# Substitutions in a minibinder against a prephenate/arogenate dehydrogenase domain-containing protein

The target was a prephenate/arogenate dehydrogenase domain-containing protein from Alphaproteobacteria.

Target sequence: MKTKQTFGIIGIGAFGEFMLKHVTPYFDVRIYDAFKNLDEVEATYHLTVTSLEDVSKCDIVVFAVPVKELEKTVASVVPFLKAGQLVIDLCSVKCKPVEILKRLIPAGVDAVSLHPLFGPQSGKNGISGLNVTVCNVSGDRAPCIIAFLKDKLSLNIFETTPENHDQEMAYVQGLTHMIAKVFVRMDVPDIHQQTKTYAHLNDMVELIRYDSEELFLAIQRDNPYVRETTEKFFAAVKALEEKLNAASNQ

Starting binder sequence: GEIPLSLLSRTLRHLVEMAREMARERGVPFDQDDFLFNYLLNPPPTTEEERRRFVRDFVREKRAEERRRR

Predicted starting complex, target first:
Amino acid sequence: MKTKQTFGIIGIGAFGEFMLKHVTPYFDVRIYDAFKNLDEVEATYHLTVTSLEDVSKCDIVVFAVPVKELEKTVASVVPFLKAGQLVIDLCSVKCKPVEILKRLIPAGVDAVSLHPLFGPQSGKNGISGLNVTVCNVSGDRAPCIIAFLKDKLSLNIFETTPENHDQEMAYVQGLTHMIAKVFVRMDVPDIHQQTKTYAHLNDMVELIRYDSEELFLAIQRDNPYVRETTEKFFAAVKALEEKLNAASNQ
Amino acid sequence: GEIPLSLLSRTLRHLVEMAREMARERGVPFDQDDFLFNYLLNPPPTTEEERRRFVRDFVREKRAEERRRR
Repeated sequence: MKTKQTFGIIGIGAFGEFMLKHVTPYFDVRIYDAFKNLDEVEATYHLTVTSLEDVSKCDIVVFAVPVKELEKTVASVVPFLKAGQLVIDLCSVKCKPVEILKRLIPAGVDAVSLHPLFGPQSGKNGISGLNVTVCNVSGDRAPCIIAFLKDKLSLNIFETTPENHDQEMAYVQGLTHMIAKVFVRMDVPDIHQQTKTYAHLNDMVELIRYDSEELFLAIQRDNPYVRETTEKFFAAVKALEEKLNAASNQ
Repeated sequence: GEIPLSLLSRTLRHLVEMAREMARERGVPFDQDDFLFNYLLNPPPTTEEERRRFVRDFVREKRAEERRRR
């Protein structure tokens, strides 16, 4: 009888917990979180809660921590890593995680950097057809991860560079999160008389409203391409304001 | 669609080609992406002997699966 590969998840925040039901059919999942009590998760999912050392010795080790915690967490795992293991991060930016993994992960350990372009809200009714970015970091097992994501989870795969990912995400996530946060800050009243266009805007805002402040800051600060996109956005807003002021004087 | 061969390392491409030919010789359908997923599910083979064994075991299992569908 084949023994399932052990699959260690470090960081059981909203996304770490969300992914459990999608990976437990295929792997012997073990979980660890530095800050959170996992007794309820253990009971709900019938999973092994373990130590940092034991999770770090899994065949596959997944970092589901915020990008600001990634380097410290990877550094704490490295002493336990051995040739043949695969490490994965799930950060929403790709340049910084890929640099960290390239620098810290020892020879003989493969590394793949992923970004699921969805979260617990956008994936609550199923993840089929949703998008994932894959960036190879080291070794040759990125295609094997892609096969899993595509064929077992029915995800749509973008294999690309961390630079191309962060360039596109400057618009896809940087701009959309900025627009949603602006909408939230406007304290829009409860609107009942909606157009279809407004309903779409509100749906986009609601998908983003519950994302953590850490995610917003990572998107805005840790993506090296977001600053230019944000400057373009504010310049366009200012230009529209100037145009409206000119029209009012007529 | 199928993962392009250009995205595979020389070693993985060699394994895929070996498995495809062995499956063809034994009259077994070959699915490249299923092969790559099964590679992930096992400790990585580190010697050429281990690689050949992995391929043989994979094709044997797919042959058995095909017979069960009949």

All structures and binding effects described here were computed, not measured.

## p.Tyr39Gln and p.Leu41Gln

In the binder's second helix, Tyr39 lay against target Arg141 and Cys144, and Leu41 against target Phe27. With glutamine at both positions, the predicted grip was looser than that of the parent, the best design so far. Gln41 hydrogen-bonded to the target's Tyr26 backbone, but the packing against Arg141 and Phe27 disappeared, suggesting that polar amides replaced it poorly.

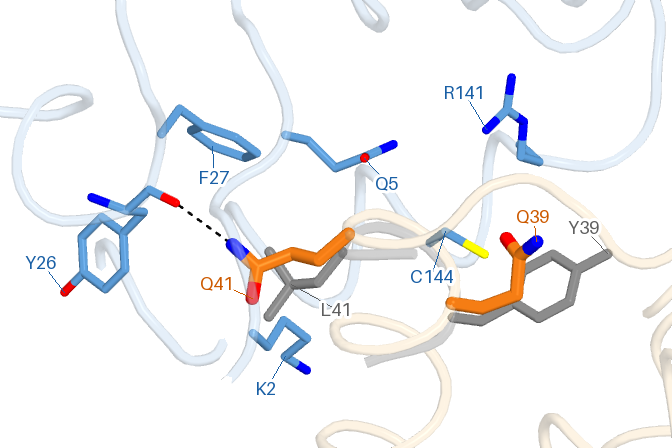
Binder substitutions p.Tyr39Gln and p.Leu41Gln near target Tyr26, Phe27, Arg141 and Cys144, with old side chains gray, new ones orange and target residues blue. Here and below, any dashes link polar atoms that lie close in one sampled model; only those that persist from model to model count as bonds in the text.

## p.Glu2Leu and p.Ile3Val

In the binder's N-terminal loop, Glu2 grazed target Lys150, while Ile3 rested on target Pro143, Ile146 and Ala147. Modelled binding of this variant was far weaker than the parent's. Val3 kept those partners and Leu2 made a backbone hydrogen bond to Lys150, but binder Asp33 lost its salt bridge to that lysine, a possible cause.

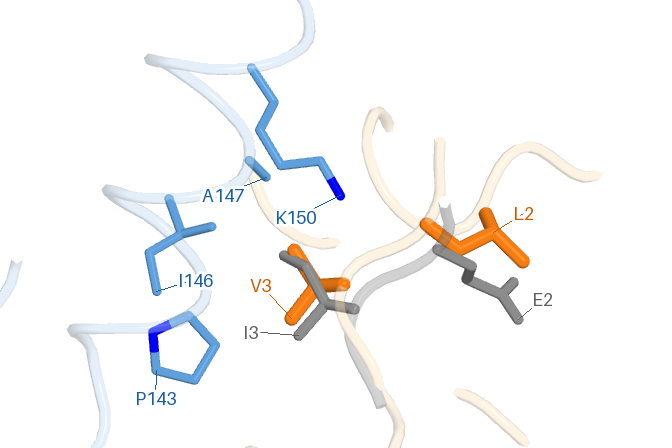
p.Glu2Leu and p.Ile3Val beside target Pro143, Ile146, Ala147 and Lys150.

## p.Asp33Ser and p.Pro44Ile

Binder Asp33, in the second helix, paired with target Lys150 despite the like charge of nearby Asp151; binder Pro44, in the following loop, touched target Gly84 and Arg141. The predicted consequence for complex formation was a large loss. No reliable binding arrangement emerged, so contacts could not explain the result.

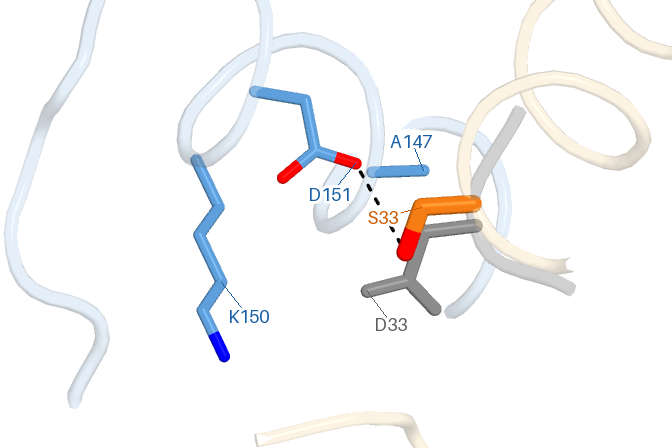
p.Asp33Ser with target Ala147, Lys150 and Asp151.

## p.Pro44Tyr and p.Thr46Arg

This step replaced binder Pro44, next to target Gly84 and Arg141, and its loop neighbour Thr46, which had no stable contact. The predicted grip was far tighter, and the variant became the parent. Tyr44 preserved the packing and added a hydrogen bond to target Asp140, while Arg46 reached target Ala83. A ring with a polar tip plausibly suited this charged patch, although either substitution could have contributed.

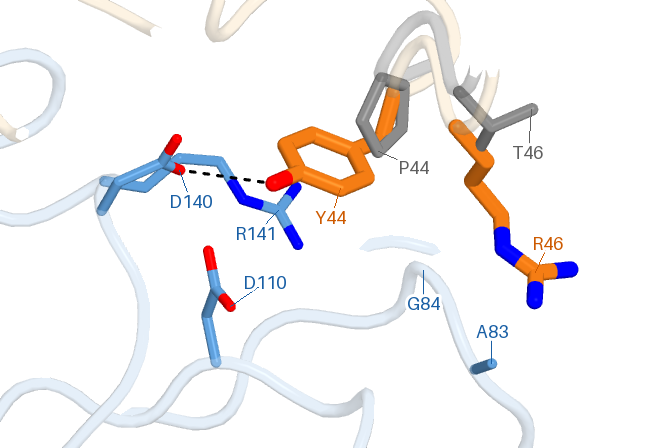
p.Pro44Tyr and p.Thr46Arg among target Ala83, Gly84, Asp140 and Arg141.

## p.Leu12Val and p.Leu41Ala

Leu12, in the binder's first helix, brushed target Asp140 and Cys144; binder Leu41 covered target Phe27. Computed binding fell far below the parent's. Val12 settled against Asp140, which lost its hydrogen bond to binder Tyr44, and Ala41 only skimmed Phe27, probably being too short to cover it.

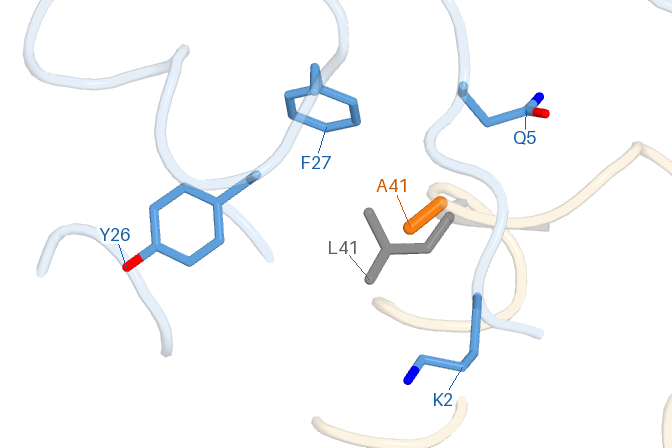
p.Leu41Ala near target Gln5, Tyr26 and Phe27.

## p.Asn38Asp and p.Leu41Tyr

Binder Asn38, in the second helix, scarcely reached target Lys2, while Leu41 again started against target Phe27. A large loss in complex formation was predicted. Asp38 formed a salt bridge with Lys2, but Tyr41 left Phe27 for target Lys4 and Gln5, and binder Leu40 lost its packing on target Phe148. The new polar contacts apparently did not repay the lost hydrophobic ones.

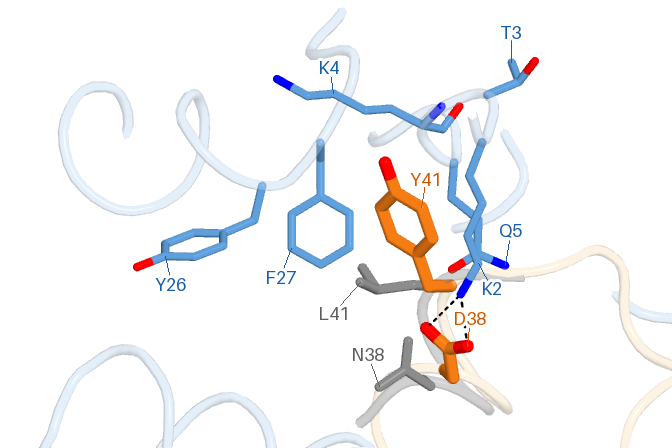
p.Asn38Asp and p.Leu41Tyr with target Lys2, Lys4, Gln5 and Phe27.

## p.Phe37Tyr and p.Leu41Met

Along the binder's second helix, Phe37 contacted target Tyr26, Phe148 and Lys152, and Leu41 contacted target Phe27. The modelled grip was tighter, and this variant became the parent. Tyr37 retained Phe148 and Lys152, while Met41 spanned both Tyr26 and Phe27. Flexible, nonpolar methionine may have fitted these rings better, though its effect was not isolated.

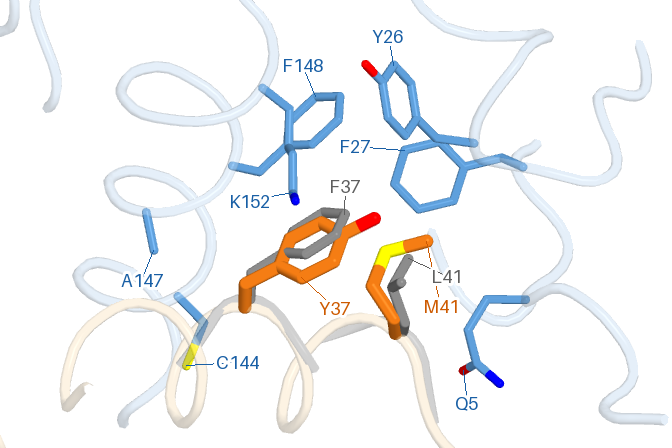
p.Phe37Tyr and p.Leu41Met against target Tyr26, Phe27, Phe148 and Lys152.

## p.Tyr37Phe and p.Tyr44Glu

Binder Tyr37 lay on target Phe148 and Lys152; binder Tyr44 met target Gly84, Arg141 and Asp140. Binding was predicted to be far weaker than the parent's. Phe37 kept the same partners, whereas Glu44 gave up the ring's contacts and sat near target Asp110 and Asp140, making charge repulsion a likely cause.

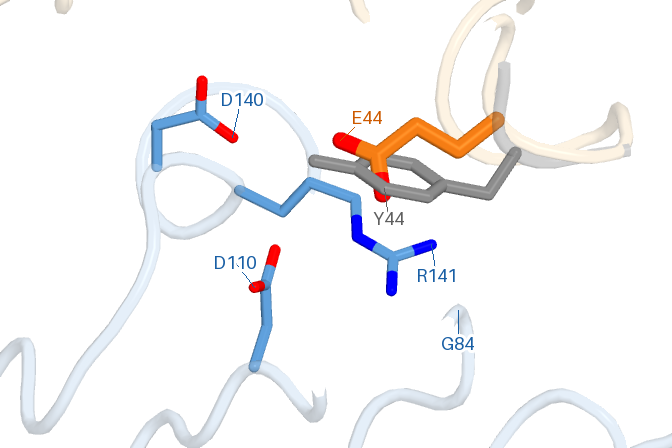
p.Tyr44Glu near target Asp110, Asp140 and Arg141.

## p.Leu7Val and p.Tyr39Phe

Leu7, in the binder's N-terminal loop, leaned on target Glu159, and binder Tyr39 on target Arg141 and Cys144. The computed effect on complex formation was a loss. Phe39 maintained its packing, but Val7 made no lasting contact and binder Ile3 left target Ala147 and Lys150, suggesting a loosened loop.

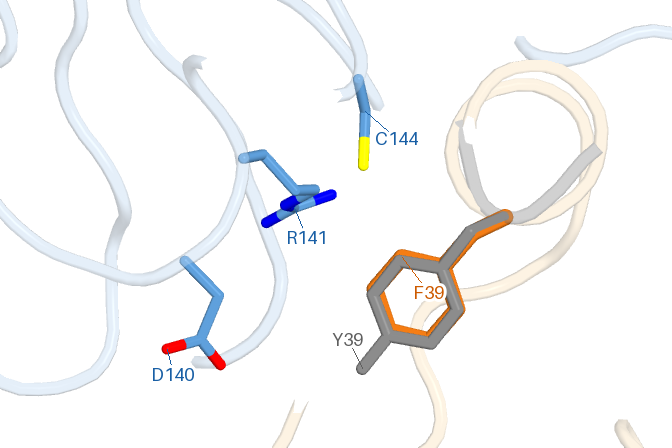
p.Tyr39Phe beside target Asp140, Arg141 and Cys144.

## p.Leu7Met and p.Leu8Phe

The adjacent binder loop residues Leu7 and Leu8 touched target Glu159 and Pro143, respectively. The variant's predicted grip was looser than the parent's. Both replacements kept their partners, and although binder Ile3 lost target Lys150, other contacts formed, leaving no clear explanation.

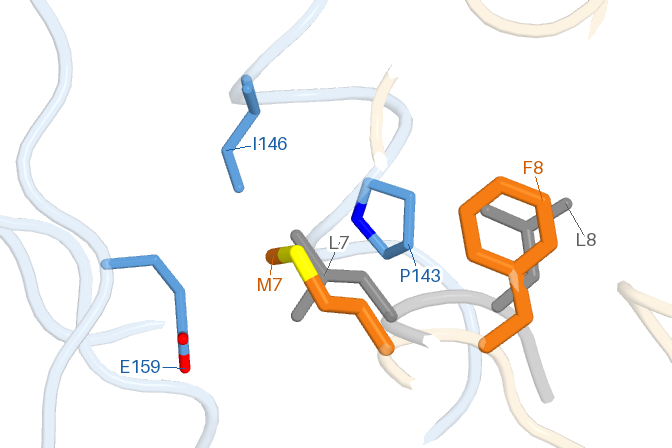
p.Leu7Met and p.Leu8Phe with target Pro143, Ile146 and Glu159.

## p.Ile3Thr and p.Tyr44Trp

Binder Ile3 covered target Pro143, Ile146, Ala147 and Lys150, while binder Tyr44 hydrogen-bonded to target Asp140. Modelled binding was far weaker than the parent's. The smaller, polar Thr3 no longer held its largely hydrophobic patch. Trp44 still met target Gly84 and Arg141 and added Asp110, but lacked the hydrogen bond. Either loss could have mattered.

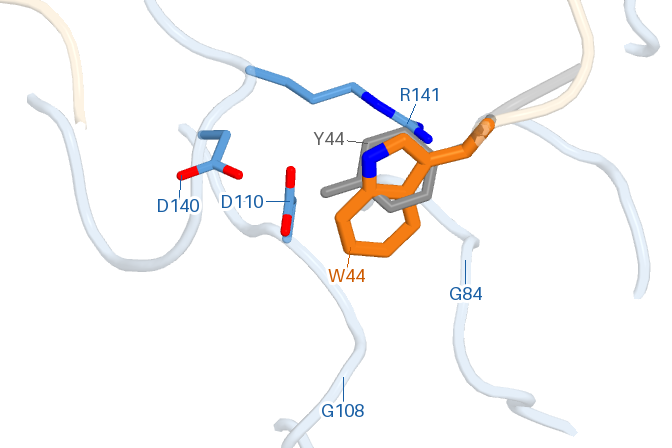
p.Tyr44Trp among target Gly84, Asp110, Asp140 and Arg141.

## p.Tyr37Val and p.Tyr44Glu

This step replaced binder Tyr37, on target Phe148 and Lys152, and binder Tyr44, on target Gly84, Arg141 and Asp140. The predicted result was a large loss in complex formation. Val37 kept its partners and added target Ala147, while Glu44 again faced target Asp110 and Asp140. A similar outcome with either phenylalanine or valine at position 37 pointed toward the shared glutamate.

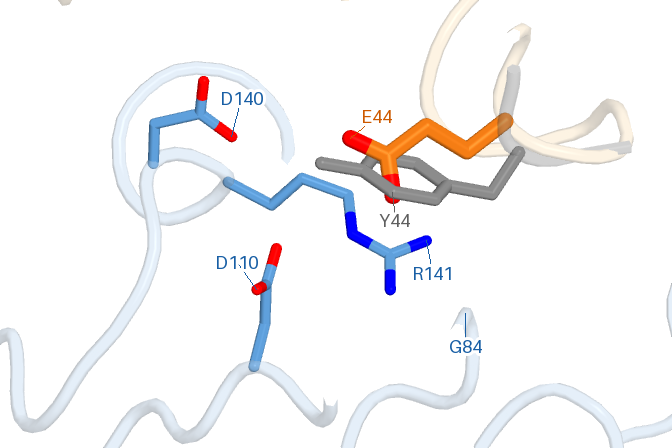
p.Tyr44Glu with target Gly84, Asp110 and Asp140.

## p.Ile3Arg and p.Leu8Met

Binder Ile3 and Leu8 shared target Pro143, with Ile3 also touching Ile146, Ala147 and Lys150. The computed grip was looser than the parent's. Arg3 kept only Pro143 and formed a salt bridge with target Glu159, which binder Leu7 vacated; Met8 hardly reached Pro143. The ion pair seemed a poor exchange for nonpolar packing.

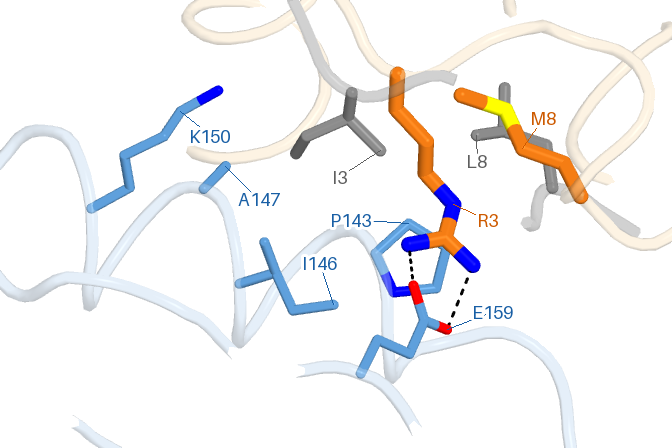
p.Ile3Arg and p.Leu8Met near target Pro143, Ile146, Ala147 and Glu159.

## p.Leu40Met and p.Pro43Ala

Leu40, in the binder's second helix, nestled against target Cys144, Ile145 and Phe148; binder Pro43, in the loop beyond, grazed target Gln5. Predicted binding was far weaker than the parent's, and the binder could not be placed with confidence. Leucine's fit or proline's rigidity may have been needed, but no contacts were available to test either idea.

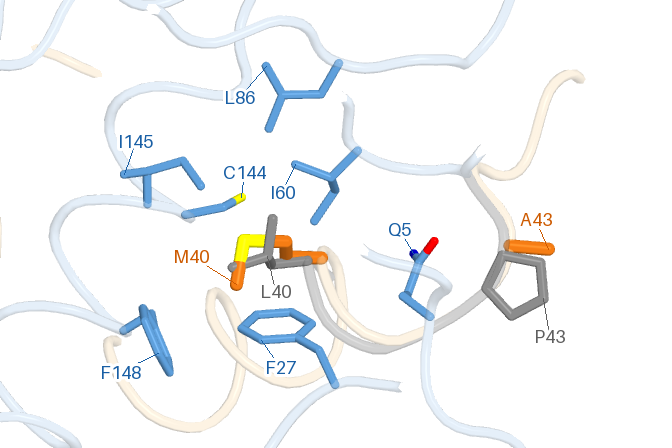
p.Leu40Met and p.Pro43Ala with target Gln5, Cys144, Ile145 and Phe148.

## p.Asn42Thr and p.Tyr44Leu

In the same binder loop, Asn42 lightly touched target Lys2 and Gln5, and Tyr44 engaged target Gly84, Arg141 and Asp140. Complex formation was predicted to suffer. Thr42 gained a backbone hydrogen bond to Gln5. Leu44 preserved the packing but could not hydrogen-bond to Asp140, and binder Arg46 left target Ala83, which together may have accounted for the decline.

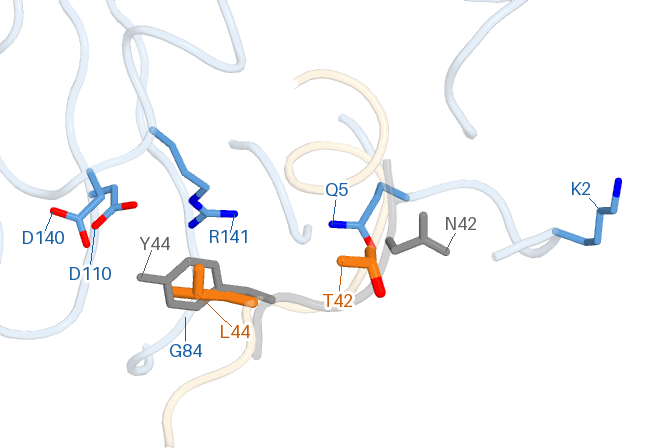
p.Asn42Thr and p.Tyr44Leu near target Gln5, Gly84, Asp140 and Arg141.

## p.Leu7Val and p.Asn42Leu

Binder Leu7 rested on target Glu159, while binder Asn42 brushed target Lys2 and Gln5. The modelled grip was far looser than the parent's. Leu42 reached target Met1, but Val7 again lacked a stable partner and binder Ile3 lost target Lys150. Valine was perhaps too short, although the contacts did not explain the size of the drop.

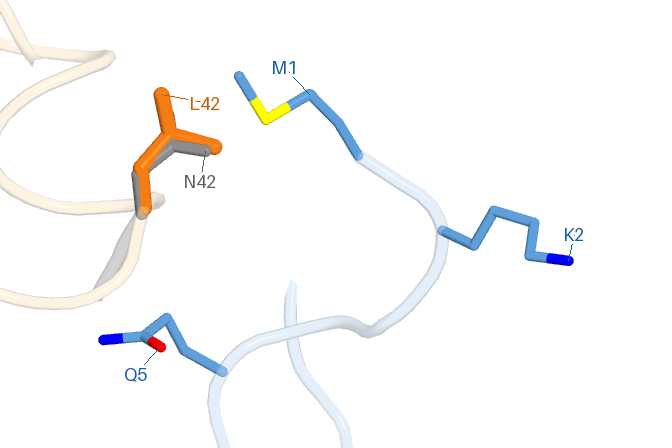
p.Asn42Leu beside target Met1, Lys2 and Gln5.

## p.Leu36Met and p.Arg46Phe

Leu36, in the binder's second helix, touched target Cys144, and binder Arg46 touched target Ala83. Computed binding was far weaker than the parent's. Met36 added target Pro143 and Phe46 added target Gly84, yet binder Ile3 lost target Ala147 and Lys150, and binder Leu7 lost target Glu159. The local gains may have come at the N-terminal loop's expense.

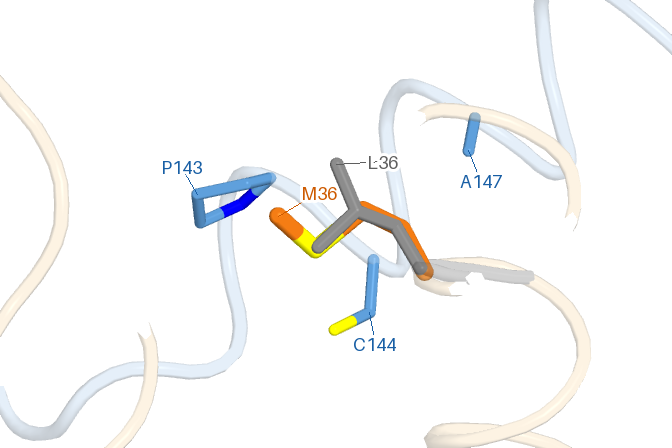
p.Leu36Met with target Pro143, Cys144 and Ala147.

## The resulting design and the target's preferences

The best design carried p.Phe37Tyr, p.Leu41Met, p.Pro44Tyr and p.Thr46Arg. It was predicted to bind far better than the starting binder, through a confidently modelled interface.

Final binder sequence: GEIPLSLLSRTLRHLVEMAREMARERGVPFDQDDFLYNYLMNPYPRTEEERRRFVRDFVREKRAEERRRR

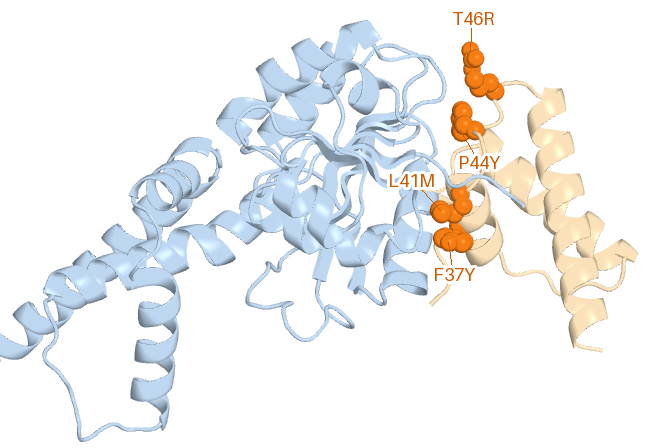
The whole final complex, with the target pale blue, the binder pale orange and side chains that differ from the start as orange spheres.

Because substitutions came in pairs, preferences at single positions remained inferences. The predictions favored hydrophobic coverage of the target helix bearing Pro143 to Phe148, supplied by isoleucine at binder position 3, leucines at 8, 36 and 40, and tyrosines at 37 and 39. They also favored a leucine at 7 to reach target Glu159, an aspartate at 33 to pair with target Lys150, and a flexible, nonpolar methionine at 41 across target Tyr26 and Phe27. In the following loop, they favored tyrosine at 44, offering a ring to target Gly84 and Arg141 and a hydroxyl to Asp140, together with arginine at 46 against target Ala83.

The predictions disfavored negative charge at binder position 44, shorter or polar residues at 3, valine at 7, and glutamine, alanine or tyrosine at 41. Above all, they favored keeping established nonpolar packing over trading it for a new hydrogen bond or salt bridge.